# Side-chain swaps in an antibody Fv against a MarR family regulator

The target is a MarR family transcriptional regulator from Pseudomonadota.

Target sequence: MDQFQQNSAGYLANHMARLFAAGLARRIQPLGLAPAQFMVLLELWHDDGRTQADLTAALDVEQATMANTLKRMERDGLIRREPSEEDRRARLIHLTDRARALEARAKAAAEMQNAQALAGLEEAERTAFTGLMRRVIANMQRG

Starting Fv, with heavy (H:) and light (L:) chains each numbered sequentially: VH: QITLKESGPTLVKPTQTLTLTCTFSGFNMGTDFVFISWIRQPPGKALEWLALIMPFGETYNNPSLKSRLTVTKDTSKNQVVLTMTNMDPVDTATYYCARMTQDLTFDYWGQGTLVTVSS VL: DIQMTQSPSSLSTSVGDRVTITCRASQGVEKYVAWYQQKPGKAPKLLIYEASNLQSGVASRFSGSGSGTDFTFTISSLQPEDVATYFCQQDYVTPYTFGQGTKLEIK

Backbone model:
């Protein structure tokens, strides 16, 4: 492996991201989920009843990408759209009962992926690793 | 051999906080990808699921008990701890810890500990 | 919360008989039902998971079937050691809930 690749945080992060995504995809596929849908579900499991704009901003994705993901999720019975009680022109995205039932199983799959990826790291090392990643993400969001 | 054992007080007074410890052996939560759950059974009544904890600390509590429940783990000691506040005589039950599989079923149970709540 | 209703609440029958216990969920739970055996003073023992899968080490006379809301647990030929209370449980959505139990006795 080239010395630049071994010492580049950006190169390593991109490679790691592909491996995490592939591992997650394999583990959630039996649940009928794709990684993009899982990311939206994570937001809605935390705070249901969001607009597309809210989800787009939360996940740092393009609006067209979010619209396509939400369309597939609605077709697959994971979400529904409802008028806001506060503003009938606003459409809120809500989890279906099926999507609510998936939460524990889907999060277990993600924890399994993370446990495998971080195997051999001590608990303090895992905490430091995630902390550093959050700091780097924050730096990139400011720029 | 997979074992789980509940330990803690067997008698508490109303309003006190109950702390129960589940000590397990024969598996590791992280490497075997299993969860620990707490379930109770009042005398002569149905089992009631209380909470679960995943290897990385994500927890789910029965909403009927709201903020009364806290579950924590100490991976280095193979222990999971249930804390339940503001105990009441209706909380008298046998408390079990159980290993929970990724299929969300309880494949190994502790022997249980009877906790009596009375003045 | 999903209510799990078992029938019958008690059953008395003879060694060698076929035993059938049913469980109805108040809403659809797909295949996510488990069955447990509990003897007096003992912890429950898992017998069946995901409606029909036999747990490792469990005798083949035990079986389960169903999906959605209606589930059936069967002992093909009752043995003396099968005297116990049997519970269904849904593991579809939190809070996970148990049936009230079926007490099985031998005449």
């Amino acid at each position: 492996m080239d010395q630049f690749q071994q010492n580049s945080a950006g190169y390593l992060a991109n490679h790691m991201a592909r491996l995490f995504a592939a591992g997650l995809a394999r583990r959630i596929q039996p649940l009928g989920l794709a990684p993009a849908q899982f990311m939206v579900l994570l937001e809605l499991w935390h705070d249901d009843g969001r607009t597309q704009a809210d989800l787009t901003a939360a996940l740092d994705v393009e609006q067209a990408t979010m619209a396509n993901t939400l369309k597939r999720m609605e077709r697959d019975g994971l979400i529904r759209r409802e008028p806001s009680e506060e503003d009938r022109r606003a459409r809120l995205i809500h989890l279906t009962d099926r999507a609510r039932a998936l939460e524990a199983r889907a999060k277990a799959a993600a924890e399994m992926q993370n446990a495998q990826a971080l195997a051999g790291l001590e608990e303090a090392e895992r905490t430091a690793f995630t902390g550093l990643m959050r700091r780097v993400i924050a730096n990139m969001q400011r720029g | 051999q997979i074992t789980l054992k509940e330990s803690g007080p067997t008698l508490v007074k109303p309003t006190q906080t109950l702390t129960l410890t589940c000590t397990f052996s024969g598996f590791n939560m992280g490497t075997d990808f299993v969860f620990i759950s707490w379930i109770r059974q009042p005398p002569g009544k149905a089992l009631e699921w209380l909470a679960l904890i995943m290897p990385f600390g994500e927890t789910y509590n029965n909403p009927s008990l709201k903020s009364r429940l806290t579950v924590t783990k100490d991976t280095s000691k193979n222990q999971v701890v249930l804390t339940m506040t503001n105990m009441d005589p209706v909380d008298t039950a046998t408390y079990y810890c159980a290993r929970m599989t990724q299929d969300l079923t309880f494949d190994y149970w502790g022997q249980g500990t009877l906790v009596t709540v009375s003045s | 919360d999903i209510q799990m209703t078992q029938s019958p609440s008690s059953l008395s029958t003879s060694v060698g008989d076929r035993v059938t216990i049913t469980c109805r969920a108040s809403q659809g739970v797909e295949k996510y039902v488990a069955w447990y055996q509990q003897k007096p003073g003992k912890a429950p023992k898992l017998l069946i998971y995901e409606a029909s899968n036999l747990q490792s080490g469990v005798a083949s006379r035990f079986s389960g079937s169903g999906s959605g809301t209606d589930f059936t647990f069967t002992i093909s030929s009752l043995q003396p050691e099968d005297v116990a209370t049997y519970f269904c449980q849904q593991d579809y959505v939190t809070p996970y809930t148990f049936g009230q139990g079926t007490k099985l006795e031998i005449k």

All structures and changes in binding described here are predictions, not measurements.

## Trial 1: H:Pro55→Phe

Swapping H:Pro55→Phe in CDR-H2 makes the Fv far more likely to bind, by the model. The proline only grazes the target's Glu111. The phenylalanine makes a backbone hydrogen bond to that residue and rests against target Arg126. Nearby, H:Phe33 picks up target Gln116 and H:Tyr60 picks up target Ala104.

Proline has no backbone NH and little reach, so the gain plausibly comes from both a freed backbone and a larger side chain. This variant becomes the working design.

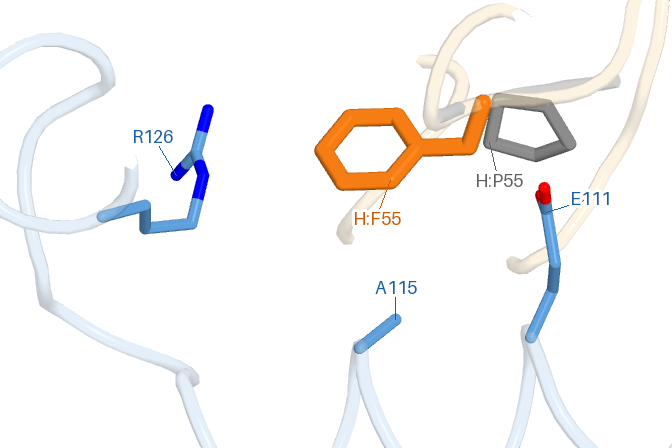
H:Pro55→Phe with target Glu111, Ala115 and Arg126, showing the old side chain in gray, the new one in orange and target residues in blue. Each close-up shows one of several predicted models, with close polar atoms joined by dashes; the text follows the consensus of the predictions, so the two can differ.

## Trial 2: H:Met54→Phe, H:Asp103→Gly and L:Tyr96→Trp

With H:Met54→Phe, H:Asp103→Gly and L:Tyr96→Trp together, the model rates binding as more likely. In CDR-H2, H:Phe54 keeps the methionine's contacts with target Lys107, Ala108 and Glu111 but gives up Ala104. H:Tyr60 also leaves that alanine and gains a hydrogen bond to target Glu103. Meanwhile L:Trp96 in CDR-L3 settles against target Ala104, which the tyrosine it replaces hardly reaches.

In CDR-H3, H:Gly103 retains the backbone hydrogen bond to target Arg105, which needs no aspartate side chain. Larger rings may cover the small alanines of this helix better, but no single swap can take the credit. All three are carried forward.

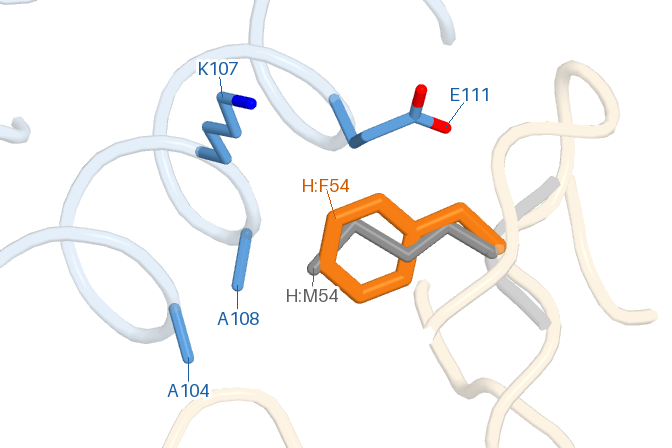
H:Met54→Phe beside target Ala104, Lys107, Ala108 and Glu111.

## Trial 3: H:Tyr60→Leu

H:Tyr60→Leu, in CDR-H2, gives a design that is more likely to bind, according to the model. The tyrosine lies against target Glu103 and hydrogen-bonds to both Glu103 and Lys107. Leucine gives up those bonds and nestles against target Glu103 and Ala104. A close approach of like charges between H:Glu58 and target Glu103 disappears, as does the contact between H:Phe33 and target Gln116.

Hydrogen bonds to charged surface residues compete with water, so a nonpolar fit and less repulsion may be worth more here. The leucine joins the working design.

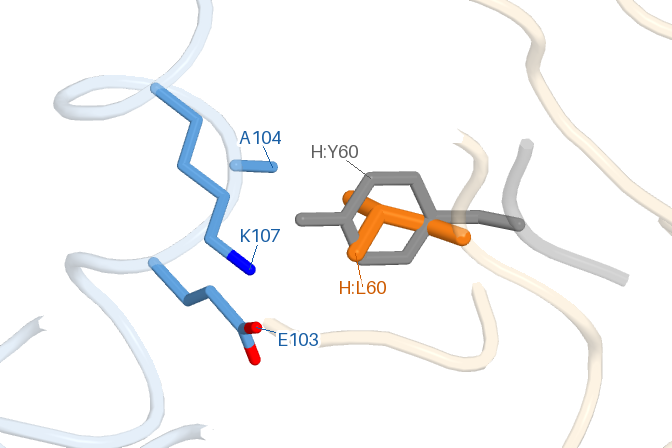
H:Tyr60→Leu with target Glu103, Ala104 and Lys107.

## Trial 4: H:Gly30→Ile and H:Phe106→Ile

The model finds the Fv more likely to bind after H:Gly30→Ile and H:Phe106→Ile. Their own contacts explain little. In CDR-H1, H:Ile30 only brushes target Ala115 and Arg126, much as the glycine brushes Ala115. Neither residue at H:106 in CDR-H3 keeps in touch with the target.

The clearest change is at H:Phe55, which leaves target Arg126 to lie against Glu111, Met112 and Ala115. H:Phe35 loses target Glu111, and H:Phe56 loses target Leu118. The effect may be an indirect reseating of the loops, caused by either swap or both. Both stay in the working design.

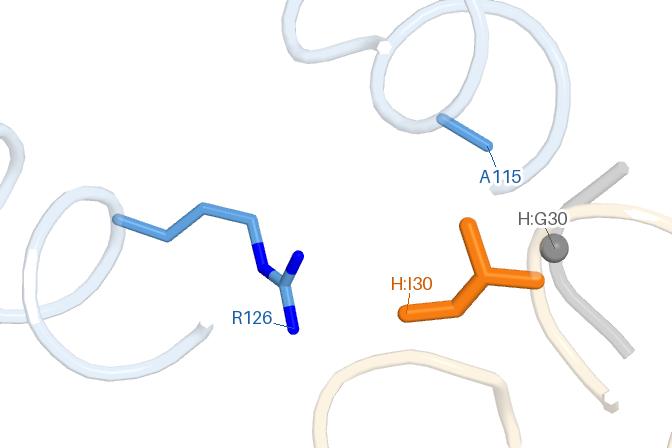
H:Gly30→Ile near target Ala115 and Arg126.

## Trial 5: H:Ile30→Leu

H:Ile30→Leu leaves binding about as likely as before, by the model. Leucine turns the glancing contact with target Ala115 into a firmer one, and H:Phe56 regains target Leu118. That extra contact apparently counts for little, and the working design keeps H:Ile30.

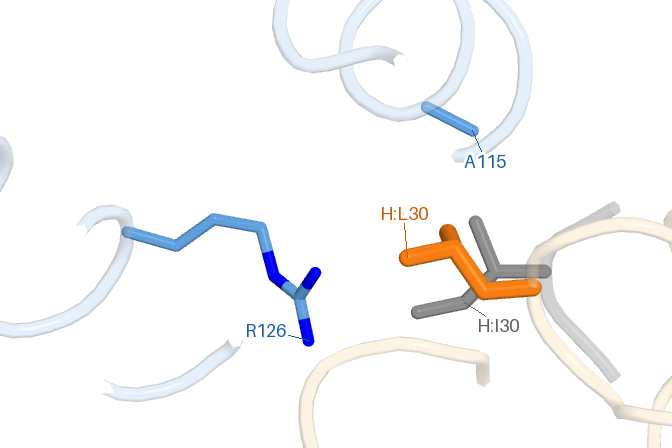
H:Ile30→Leu near target Ala115 and Arg126.

## Trial 6: L:Tyr32→Trp

After L:Tyr32→Trp in CDR-L1, the modelled likelihood of binding is essentially unchanged. Either ring lies against target Arg105. Aromatic faces are good partners for arginine, and tyrosine seems to supply all the surface needed here. L:Tyr32 stays.

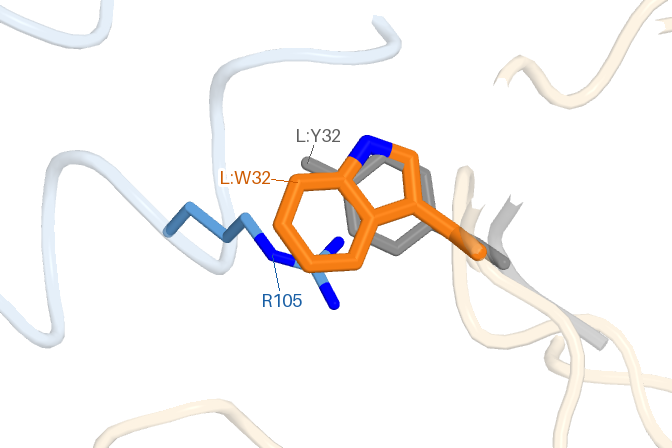
L:Tyr32→Trp beside target Arg105.

## Trial 7: H:Phe55→His, L:Val93→Gln and L:Trp96→Val

Combining H:Phe55→His, L:Val93→Gln and L:Trp96→Val makes binding far less likely in the model. H:His55 keeps the backbone hydrogen bond to target Glu111 and adds a bond to that residue's backbone, but it loses target Met112. In CDR-L3, L:Gln93 touches target Ala101 just as valine does, while L:Val96 falls short of target Ala104. In addition, H:Phe56 no longer lies against target Glu111, and H:Glu58 comes close to that like charge.

New contacts from H:Ile30 to target Ala115 and from H:Phe35 to target Glu111 do not compensate. Lost nonpolar coverage at H:55 and L:96 is a reasonable suspect, though the swaps are not separated. None is kept.

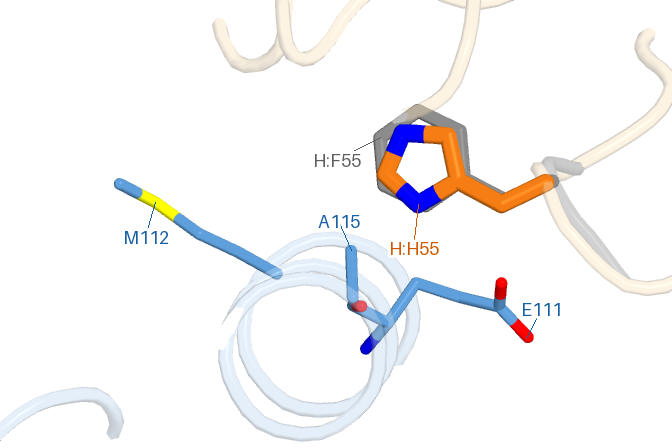
H:Phe55→His with target Glu111, Met112 and Ala115.

## Trial 8: H:Phe56→Lys

With H:Phe56→Lys in CDR-H2, the Fv is less likely to bind, by the model. The phenylalanine spreads across target Glu111, Asn114, Ala115 and Arg126. Lysine keeps the backbone hydrogen bond and side-chain contact with Glu111 and adds a salt bridge to it, but lets go of the rest. H:Phe35 also gains contact with that glutamate.

The ion pair probably cannot repay the loss of such a broad patch, since charges must shed water to meet. The working design retains H:Phe56.

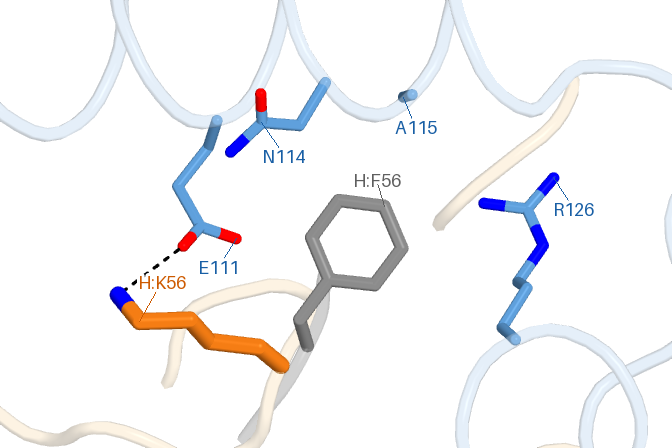
H:Phe56→Lys among target Glu111, Asn114, Ala115 and Arg126.

## Trial 9: H:Phe55→Ala

The model judges the H:Phe55→Ala variant less likely to bind. Alanine loses the ring's contacts with target Met112 and Ala115 and only skims Glu111, with no backbone hydrogen bond. H:Glu58 ends up near the like charge of target Glu111, and L:Val93 gains a contact with target Arg100.

Alanine has a backbone NH, so simply avoiding proline does not appear to be enough at this position. The ring probably supplies contact surface and helps hold the backbone where it can bond. H:Phe55 remains.

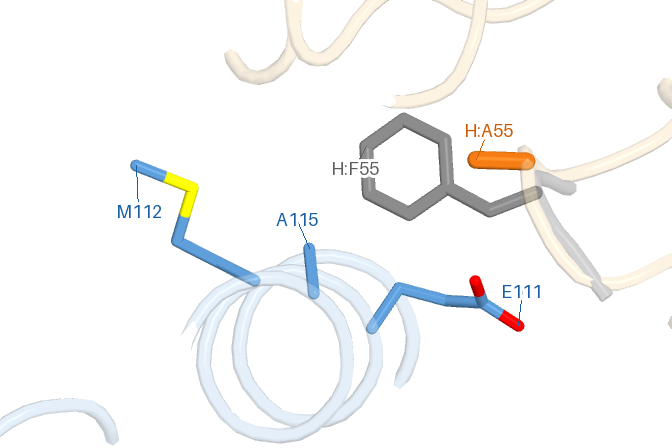
H:Phe55→Ala with target Glu111, Met112 and Ala115.

## Trial 10: H:Ile30→Arg

H:Ile30→Arg makes little difference to the predicted chance of binding. Where isoleucine makes only light contact, arginine hydrogen-bonds to the backbone of target Leu118, but it also brings a positive charge near target Arg126. H:Phe33 loses target Ala115, and H:Glu58 approaches target Glu111.

The gains and costs may cancel, or this position may just be tolerant, as the leucine variant also suggests. The swap is not carried forward.

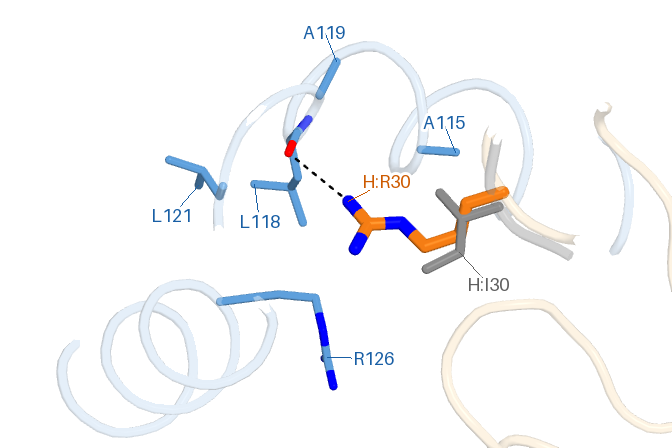
H:Ile30→Arg with target Ala115, Leu118, Ala119, Leu121 and Arg126.

## Trial 11: H:Phe33→Gly

By the model, the Fv with H:Phe33→Gly in CDR-H1 is about as likely to bind as the working design. The ring sits against target Met112 and Ala115, whereas glycine scarcely reaches Met112. H:Phe35 gains contact with target Glu111.

The contacts do not readily explain why removing a whole ring costs so little. One possibility is redundancy, because H:Phe55 also covers target Met112 and Ala115. The working design keeps H:Phe33.

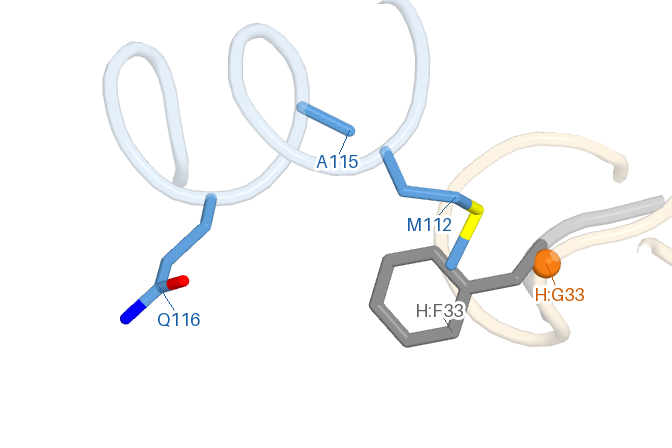
H:Phe33→Gly beside target Met112, Ala115 and Gln116.

## Trial 12: H:Phe35→Ile

Binding becomes less likely in the model with H:Phe35→Ile, also in CDR-H1. Phenylalanine presses against target Ala108, which the shorter isoleucine only grazes. H:Glu58 again comes near target Glu111.

An alanine protrudes very little from a helix, so the binder has to provide the reach. Being hydrophobic seems insufficient here without the right length and shape. H:Phe35 is retained.

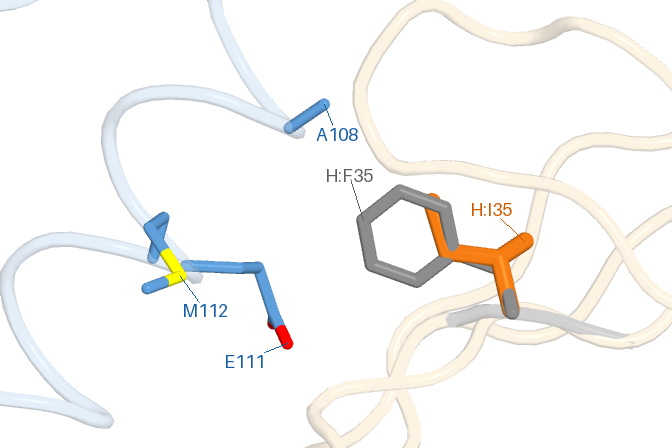
H:Phe35→Ile with target Ala108, Glu111 and Met112.

## Trial 13: H:Phe54→Glu

H:Phe54→Glu leaves the Fv far less likely to bind, according to the model. The ring spans target Lys107, Ala108 and Glu111. Glutamate touches only Glu111, placing one negative charge beside another, and forms no salt bridge with Lys107.

Methionine and phenylalanine both cover target Ala108 with nonpolar surface, so the penalty probably combines lost coverage with repulsion. The swap is dropped.

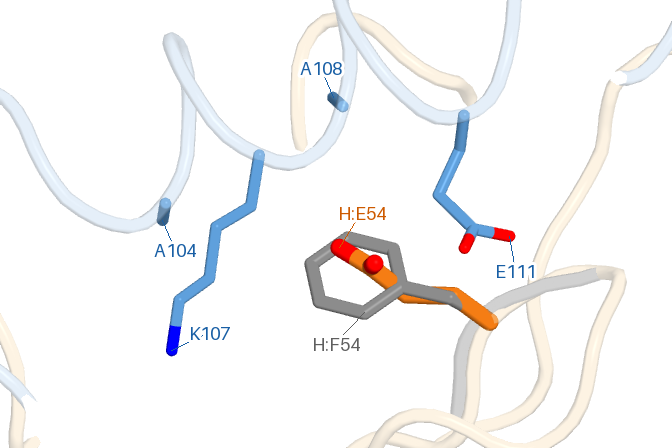
H:Phe54→Glu beside target Ala104, Lys107, Ala108 and Glu111.

## Trial 14: H:Phe33→Leu, H:Leu60→His and H:Gln102→Phe

Together, H:Phe33→Leu, H:Leu60→His and H:Gln102→Phe make the design less likely to bind, by the model. H:Leu33 holds target Met112 but loses Ala115. H:His60 stays on target Glu103 and trades Ala104 for Lys107. In CDR-H3, H:Phe102 meets target Met112 as the glutamine does, while elsewhere H:Phe35 gains target Glu111.

Since even glycine is tolerated at H:33, suspicion falls more on the polar histidine leaving target Ala104 or on the added bulk at H:102. This trial cannot settle which swap is responsible, and none is kept.

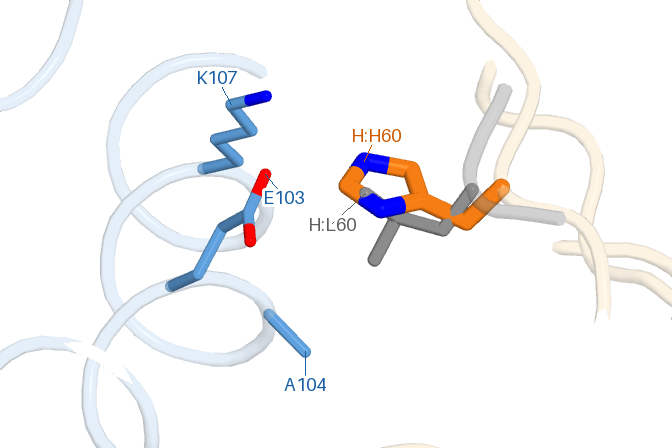
H:Leu60→His with target Glu103, Ala104 and Lys107.

## The final design and what the predictions favor

The best of the series is the working design from trial 4, which the model rates far more likely to bind than the start, with a confidently predicted interface. It carries H:Gly30→Ile, H:Met54→Phe, H:Pro55→Phe, H:Tyr60→Leu, H:Asp103→Gly, H:Phe106→Ile and L:Tyr96→Trp.

Final sequence: VH: QITLKESGPTLVKPTQTLTLTCTFSGFNMITDFVFISWIRQPPGKALEWLALIFFFGETLNNPSLKSRLTVTKDTSKNQVVLTMTNMDPVDTATYYCARMTQGLTIDYWGQGTLVTVSS VL: DIQMTQSPSSLSTSVGDRVTITCRASQGVEKYVAWYQQKPGKAPKLLIYEASNLQSGVASRFSGSGSGTDFTFTISSLQPEDVATYFCQQDYVTPWTFGQGTKLEIK

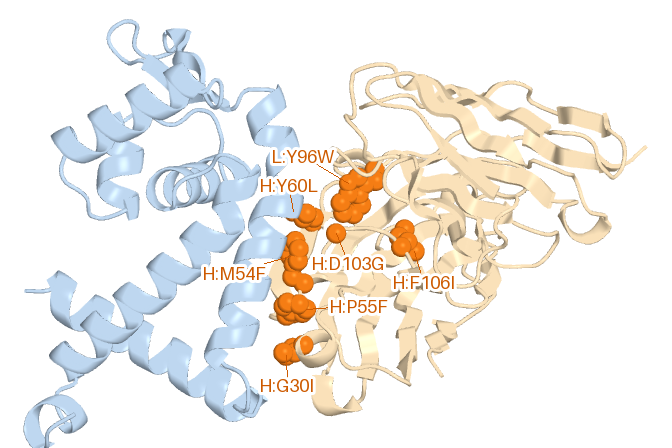
The whole final complex, with the target in pale blue, the binder in pale orange and side chains that differ from the start as orange spheres.

The predictions favor large nonpolar side chains over the target's helical surface around Ala104, Ala108, Met112 and Ala115. Single swaps give the clearest support for aromatic rings at H:35, H:54, H:55 and H:56, with the last two also making backbone hydrogen bonds to target Glu111. Leucine is preferred to tyrosine at H:60. Tryptophan at L:96 fits the pattern, though it is tested only alongside other swaps.

The modelled polar contacts include salt bridges from L:Asp91 to target Arg105 and from H:Glu58 to target Lys107, neither tested by a swap, and a backbone bond from H:Gly103 to target Arg105. There is room to vary elsewhere: H:30 accepts isoleucine, leucine or arginine, H:33 can lose its ring, and L:32 takes tyrosine or tryptophan.

The predictions argue against an acidic residue at H:54 beside target Glu111, against shortening H:35 or H:55, and against trading the broad ring contact at H:56 for a salt bridge.